# Fitting a nanobody to a charged surface of phenylacetate–CoA ligase

How does a protein grip a surface that is already comfortable in water? That was the problem posed by this site on bacterial phenylacetate–CoA ligase. Acidic and basic side chains lay among small nonpolar ones across a helix, neighboring strands and a loop, and any polar group that a binder covered would need a partner to replace its lost water.

The target sequence was: MFVDPEQIAEISRKHPGLGRLRLVVDWVNQADVMTLKVEAPQPSPDLEKAMTDTIRTVCKVGGKVEFASVGALPNDGKVIDDVRKYT

The starting nanobody was: QVQLVESGGGLVQAGDSLRLSCAASGRTGYLSGTAWFRQAPGKEREFVAAIDLSDGSTYYADSVRGRFTISKDNAKNTVNLRMNSLKSEDTAIYYCAAALDVGPVDLTVEEEYYYWGQGTQVTVSS

Predicted starting complex, target first:
Amino acid sequence: MFVDPEQIAEISRKHPGLGRLRLVVDWVNQADVMTLKVEAPQPSPDLEKAMTDTIRTVCKVGGKVEFASVGALPNDGKVIDDVRKYT
Amino acid sequence: QVQLVESGGGLVQAGDSLRLSCAASGRTGYLSGTAWFRQAPGKEREFVAAIDLSDGSTYYADSVRGRFTISKDNAKNTVNLRMNSLKSEDTAIYYCAAALDVGPVDLTVEEEYYYWGQGTQVTVSS
């Protein structure tokens, strides 16, 4: 299952008031692992659960949510950061 | 995915006007802003103008304020840059760029832009 940058923008619109979003795609234990990094002024377990459900709904796959402080994510143009290594 | 295609570049004389257009296609519904950047030979790419697609706010580099106007045409899914009173220092490749709505963005910063066109040459001779 591929995720495209427009799906990340869709998630952002469903959860207003956040900072930047960035999806990191990794390959761990022979499986794709997706982590949505989210700059949140007020992170909470309720927001984490809501965003996890939104990832499942929008991207049709499971993923994890990790919160960061506002301004913490790199400003380098990577909406999706694919760091997978298959060796 | 979004494709951006610039048009309207060319060779003109100082004092002339040109109108650049940027046509966007694909999944454009999640764009937050469109901008023009330019790169002169031997220089870094620099911000020219941007428009916030949600509220129509416009932003200009000081070097072009009052001479250039950015506008959008939602029906044609295009963003235009009207360039008046052109000077030789306006000679550059002009790039259209689009930002995704993935959080608050500074539309004047090059790193905010995920999609880029191939550029159109504007040459201003004296």

Residues were numbered sequentially along each chain, not by an antibody convention. Every structure and binding outcome here came from a computational prediction, and none was measured.

At the start, the binder's CDR1 loop lay along the target helix around E6, A9, E10 and R13. Its CDR3 loop reached from that helix across the target's G19–L21 strand to the loop around N75. In each round, a script made one swap in the best design so far, and the result was compared with that design.

## Round 1: Y115N

The first swap put asparagine in place of the binder's Y115, a CDR3 tyrosine that hydrogen-bonded to target E6. The design ranked higher, and Y115N was carried forward.

N115 made no lasting contact with the target. Its neighbor Y114 took up a hydrogen bond to E6 and left target V79, so the benefit may have come from letting that ring settle differently.

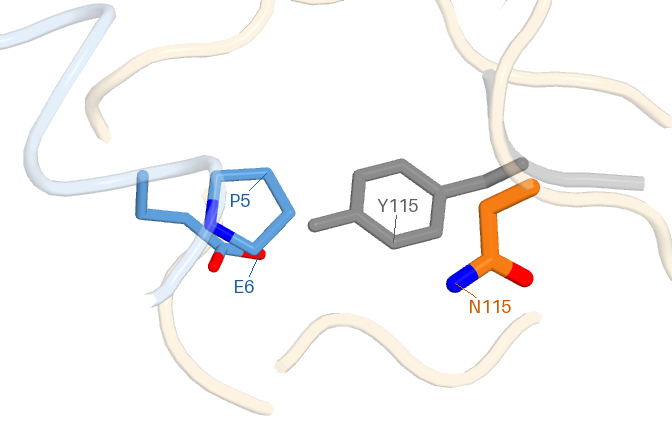
Y115N is shown near target P5 and E6, with the old side chain in gray, the new one in orange and target residues in blue. Dashes in these pictures mark polar contacts in a single prediction; some don't hold up in repeat predictions, and the text doesn't count them.

## Round 2: Y30L

In CDR1, Y30 rested against target A9, E10 and R13 and hydrogen-bonded to E10. With leucine there, the design ranked lower, so tyrosine stayed.

L30 still touched A9 and E10, but it lacked the hydrogen bond and the R13 contact, losses that plausibly explained the drop. Binder R27 also shifted from target D4 and E6 toward E10, and binder E111 stopped leaning on target N75.

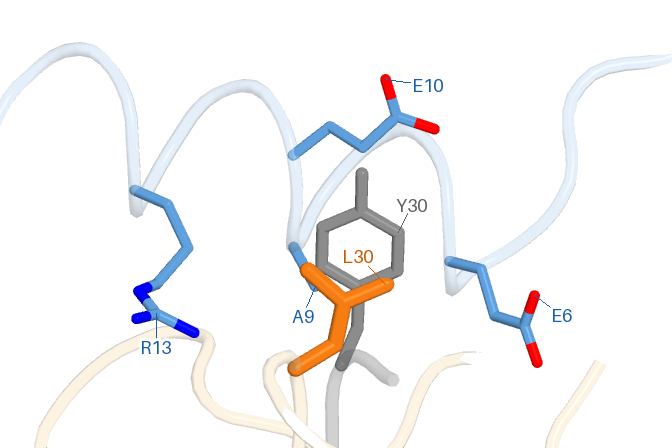
Y30L is shown beside target E6, A9, E10 and R13.

## Round 3: D101F

Phenylalanine next replaced D101, a CDR3 aspartate that formed a salt bridge with target R13. This swap was computed to be strongly unfavorable and was dropped.

The nanobody could no longer be placed reliably on the target, leaving no new contacts to read. Trading a complementary charge for a bulky ring probably suited this polar spot poorly.

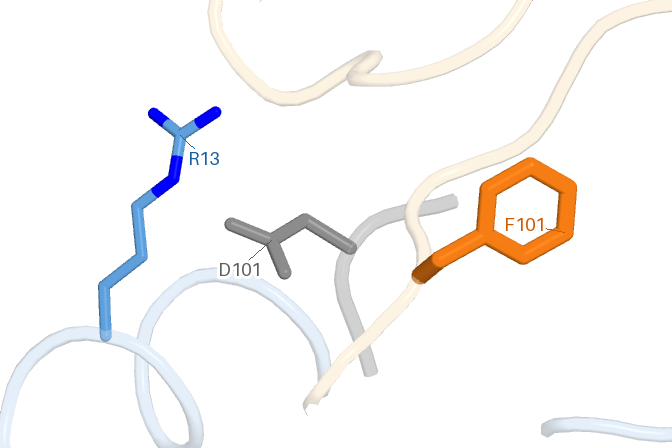
D101F is laid onto the earlier design's pose beside target R13.

## Round 4: Y114R

The binder's Y114, which lay against target P5 and hydrogen-bonded to E6, became arginine. The variant ranked far worse and was set aside.

Its position on the target was uncertain. Although arginine could in principle pair with E6, its flexible chain may have been a poor substitute for an aromatic face against proline.

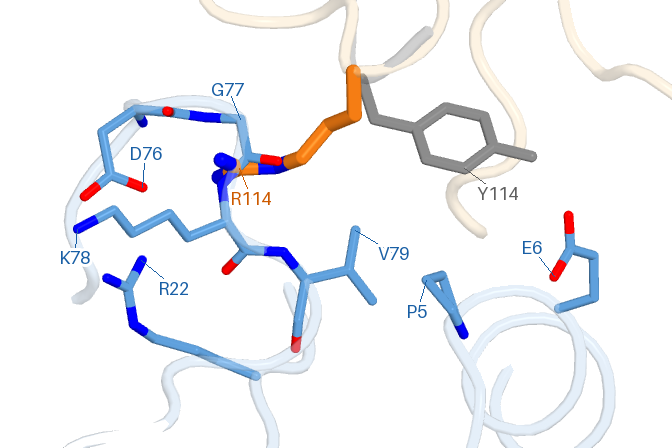
Y114R is overlaid on the earlier pose, with target residues including P5, E6, D76 and V79.

## Round 5: Y30N

Back in CDR1, asparagine replaced Y30, the ring that covered target A9, E10 and R13. This was expected to reduce affinity sharply, and it was not kept.

No dependable arrangement of the complex emerged. A short, polar amide presumably offered too little nonpolar surface to the helix around A9.

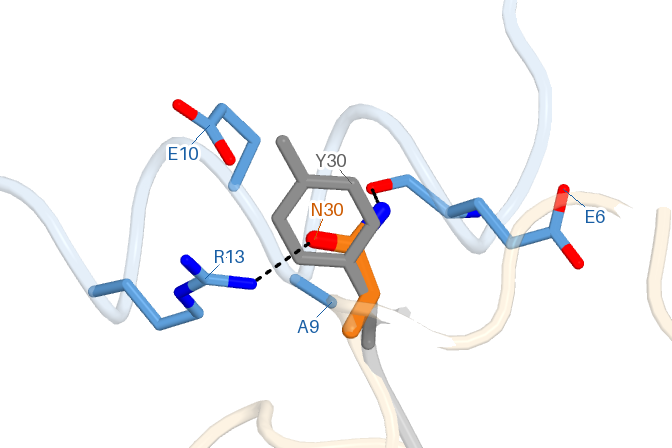
Y30N appears with target E6, A9, E10 and R13.

## Round 6: E111N

In CDR3, E111 touched target N75, and its backbone hydrogen-bonded to that of target G77. Changing it to asparagine left the ranking essentially unchanged, and glutamate was retained.

N111 preserved both interactions and also touched target D76. The backbone bond needed no particular side chain, which suggested why the charge mattered little.

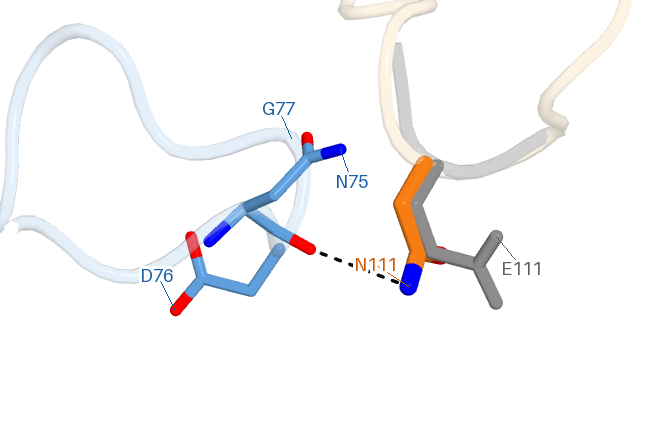
E111N is shown next to target N75, D76 and G77.

## Round 7: G103S

Serine was placed at G103, where CDR3 only grazed target S12, G19 and R20. The design ranked far lower, and glycine stayed.

The prediction gave no trustworthy binding geometry. Glycine fits tight spaces and allows backbone angles that strain other residues, and either property could have mattered despite the light contacts.

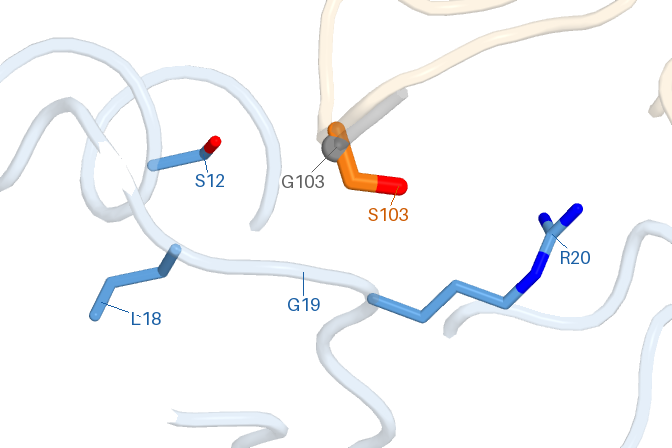
G103S is shown among target S12, L18, G19 and R20.

## Round 8: G103V

The same glycine, skimming target S12, G19 and R20, was then changed to valine. This was computed to be highly unfavorable and was discarded.

Again the complex was poorly defined. With both a polar and a nonpolar replacement faring badly, the likely trouble was having a side chain there at all.

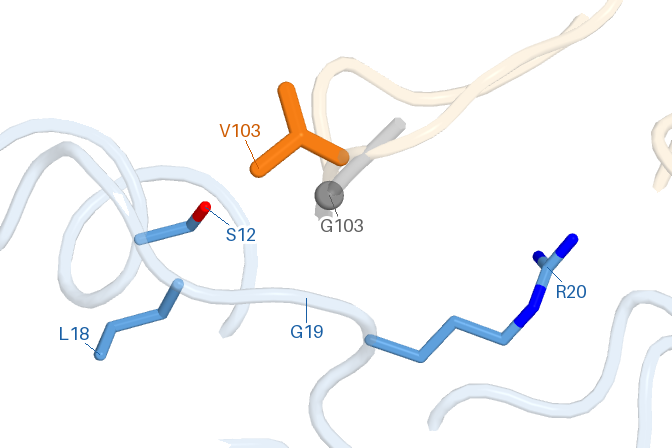
G103V is drawn with target S12, L18, G19 and R20.

## Round 9: P104R

One step along CDR3, P104 sat against target G19. Swapping it for arginine was expected to enhance affinity, and P104R joined Y115N in the best design so far.

R104 stretched along target G19, R20 and G71, formed a salt bridge with E39, and hydrogen-bonded to N75 and the backbone of L73. Its own backbone bonded to R20. Arginine's long stem and charged tip apparently reached partners that proline could not.

Elsewhere, the backbones of binder L31 and G103 gained hydrogen bonds to target R13 and S12, respectively. Some contacts lapsed, including binder Y30's bond to E10 and V102's packing against I8.

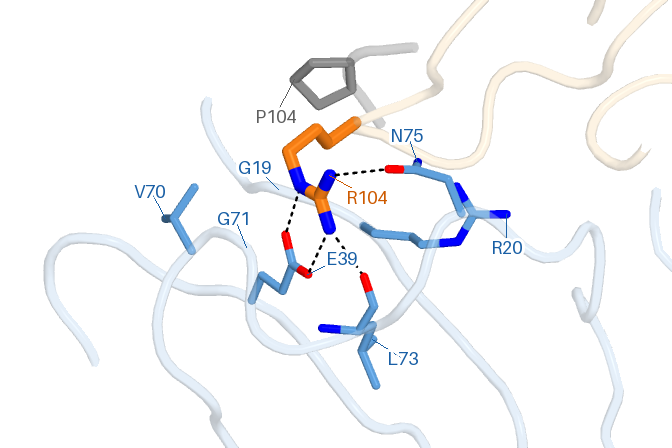
P104R is shown with target G19, R20, E39, G71, L73 and N75.

## Round 10: R104G

Glycine then replaced the binder's R104, removing the side chain that reached target E39, L73 and N75. The result ranked worse, so arginine remained.

G104 kept only the backbone hydrogen bond to target R20, and binder G103 lost its bond to S12. This supported a role for the arginine side chain itself, though extra loop flexibility may also have contributed.

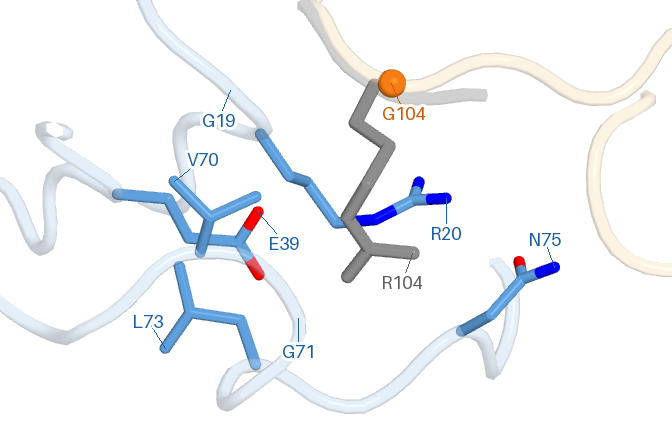
R104G is shown with target G19, R20, E39, G71, L73 and N75.

## Round 11: L100S

In CDR3, L100 nestled against target P5. Serine in its place ranked far lower and was not adopted.

The nanobody had no well-defined seat on the target. Leucine could shield the nonpolar proline ring from water, a job that a small hydroxyl-bearing side chain probably could not do.

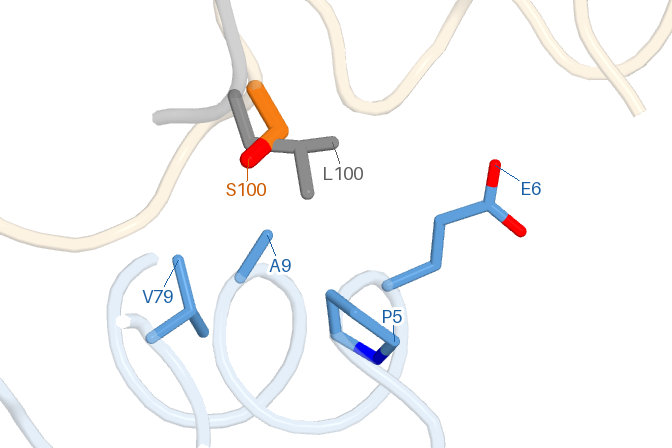
L100S is laid onto the earlier pose near target P5, E6, A9 and V79.

## Round 12: Y30L

Leucine again replaced Y30 in CDR1, this time in a design carrying R104. The tyrosine still touched target A9, E10 and R13, though without its hydrogen bond to E10. The swap was computed to be favorable, and Y30L was carried forward.

L30 lay against target E6, A9 and E10. Binder L100 gained contact with A9 and the R104 backbone bonded to target N75, while binder R27 lost some packing against E6.

Why the reversal from round 2? The two backgrounds differed only by P104R. That swap may have shifted the binder enough that tyrosine had less to offer and leucine fitted the helix better.

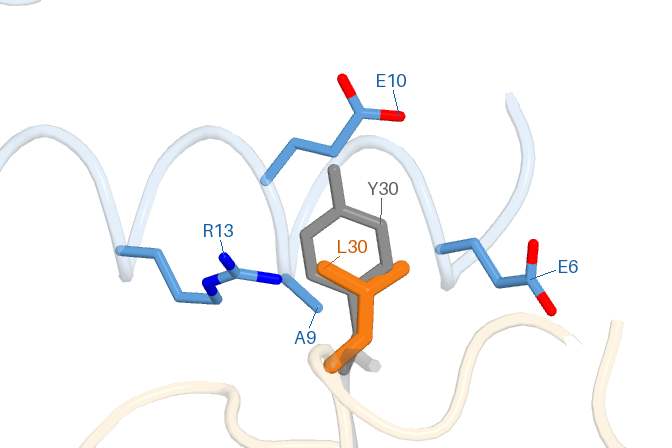
Y30L is drawn against target E6, A9, E10 and R13.

## Round 13: R27F

By now, R27 in CDR1 formed salt bridges with target E6 and E10. Replacing it with phenylalanine was expected to reduce affinity greatly, and arginine stayed.

No reliable complex was predicted. A neutral ring could not balance those acidic side chains, so CDR1 likely lost an electrostatic anchor.

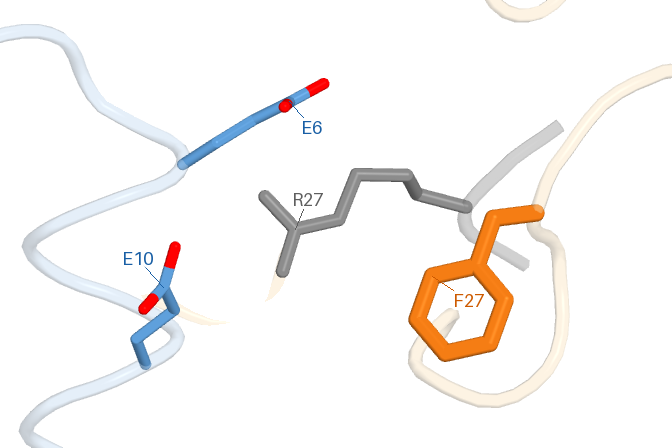
R27F is overlaid on the earlier pose beside target E6 and E10.

## Round 14: V105S

V105 in CDR3, which merely brushed target R20 and N75, became serine. The design ranked far worse and was dropped.

S105 brushed the same residues, and the backbone of binder R104 lost its hydrogen bond to N75. That modest change did not readily explain so large a fall. Valine may have helped hold the loop's shape.

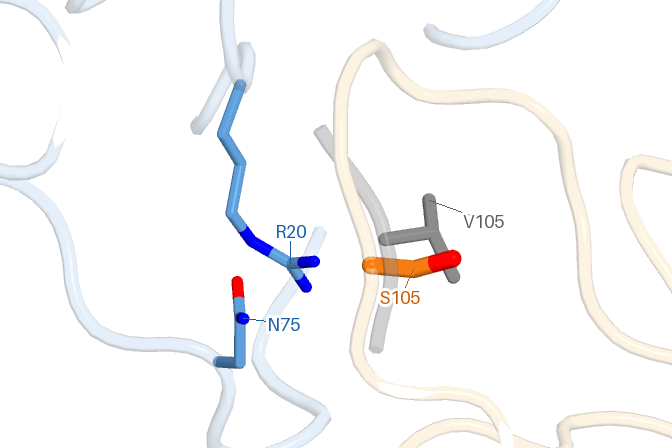
V105S appears near target R20 and N75.

## Round 15: L100H

Histidine took the place of the binder's L100, which now touched target P5, E6 and A9. The swap was computed to be very unfavorable, and leucine was retained.

The binder's placement became doubtful, as it had with serine. Bulk alone therefore seemed insufficient, and this patch appeared to prefer leucine's shape and nonpolar character.

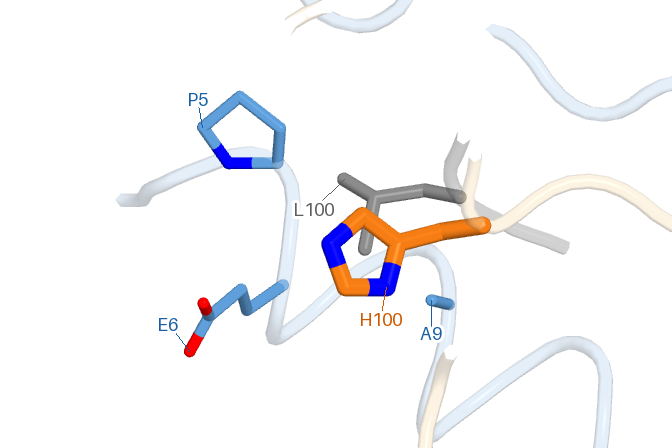
L100H is laid onto the earlier pose with target P5, E6 and A9.

## Round 16: D106T

In CDR3, D106 leaned on target N75. A threonine there ranked lower and was not carried forward.

T106 made a hydrogen bond to N75, but binder E112 and the R104 backbone both lost theirs to that residue. The new bond seemingly came at the expense of a more useful network.

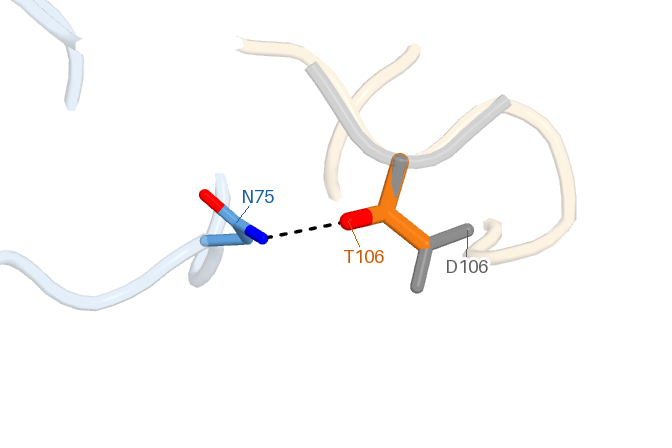
D106T is shown beside target N75.

## Round 17: G103S

Serine was tried again at the binder's G103, whose backbone now hydrogen-bonded to target S12. Once more the variant ranked far lower, and glycine stayed.

The prediction did not settle on a credible complex. The apparent need for glycine's small size or backbone freedom had survived the swaps at positions 30 and 104.

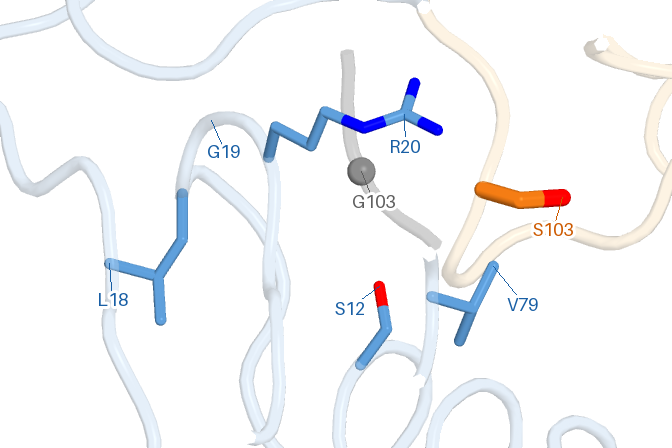
G103S is overlaid on the earlier pose among target S12, L18, G19, R20 and V79.

## Round 18: L30R

Arginine replaced L30 in CDR1, where leucine contacted target E6, A9 and E10. The change was expected to reduce affinity substantially and was discarded.

There was no dependable geometry to inspect. The nearby glutamates might have welcomed a positive charge, but together with the asparagine result, this suggested that the spot over A9 favored a largely nonpolar side chain.

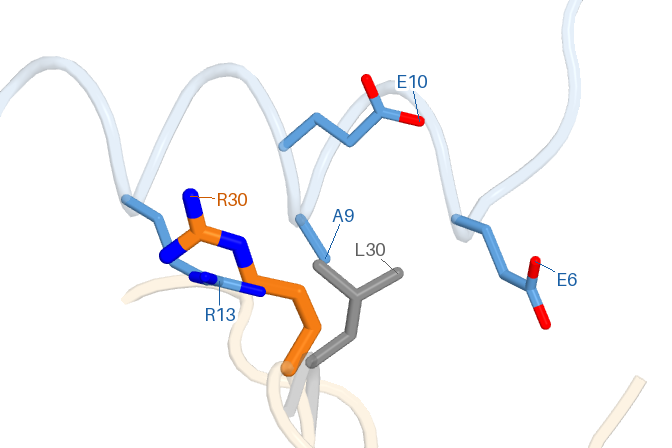
L30R is laid onto the earlier pose near target E6, A9, E10 and R13.

## Round 19: V102D

In CDR3, V102 sat against target A9 and V79, with its backbone hydrogen-bonded to that of L21. With aspartate substituted, the design ranked far worse, so valine remained.

The binding arrangement became uncertain. Pressing a carboxylate into this nonpolar patch probably carried a heavy cost in lost water and may have disturbed the backbone pairing too.

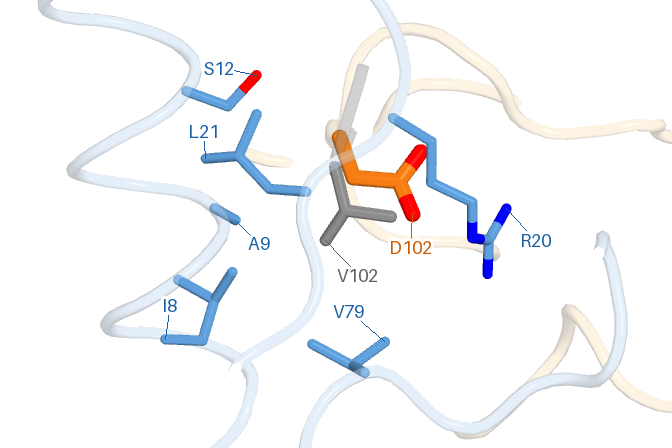
V102D is overlaid on the earlier pose with target I8, A9, S12, R20, L21 and V79.

## Y30L/P104R/Y115N

The best design overall carried Y30L/P104R/Y115N. It ranked far higher than the starting nanobody, and its interface was predicted with confidence.

Its sequence was: QVQLVESGGGLVQAGDSLRLSCAASGRTGLLSGTAWFRQAPGKEREFVAAIDLSDGSTYYADSVRGRFTISKDNAKNTVNLRMNSLKSEDTAIYYCAAALDVGRVDLTVEEEYYNWGQGTQVTVSS

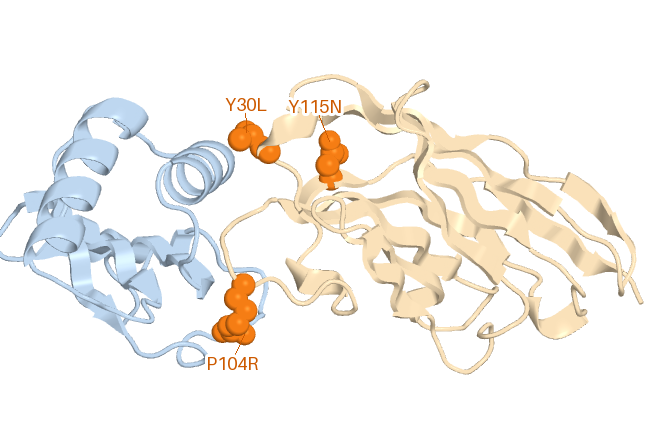
The whole final complex is shown with the target in pale blue, the binder in pale orange and the Y30L/P104R/Y115N side chains as orange spheres.

So what did this target want from a binder? The predictions favored nonpolar side chains at binder positions 30, 100 and 102, covering target P5, A9 and V79. Leucine suited 100 and valine suited 102, while at 30 leucine surpassed tyrosine only once R104 was present.

Around that core, they favored complementary charges: binder R27 facing target E6 and E10, and binder R104 reaching E39 and the loop at L73 and N75. Binder E112 paired with target R20, though it was never varied. Aspartate was much preferred to phenylalanine at 101, even though its salt bridge to R13 was absent from the final model. Tyrosine suited 114, asparagine improved on tyrosine at 115, and 111 tolerated losing its charge.

The predictions argued against putting polar or charged groups into the nonpolar core, or disturbing the hydrogen bonds around target N75. They also favored keeping the binder's G103 and V105, which touched the target only lightly but probably gave CDR3 the shape it needed to fit.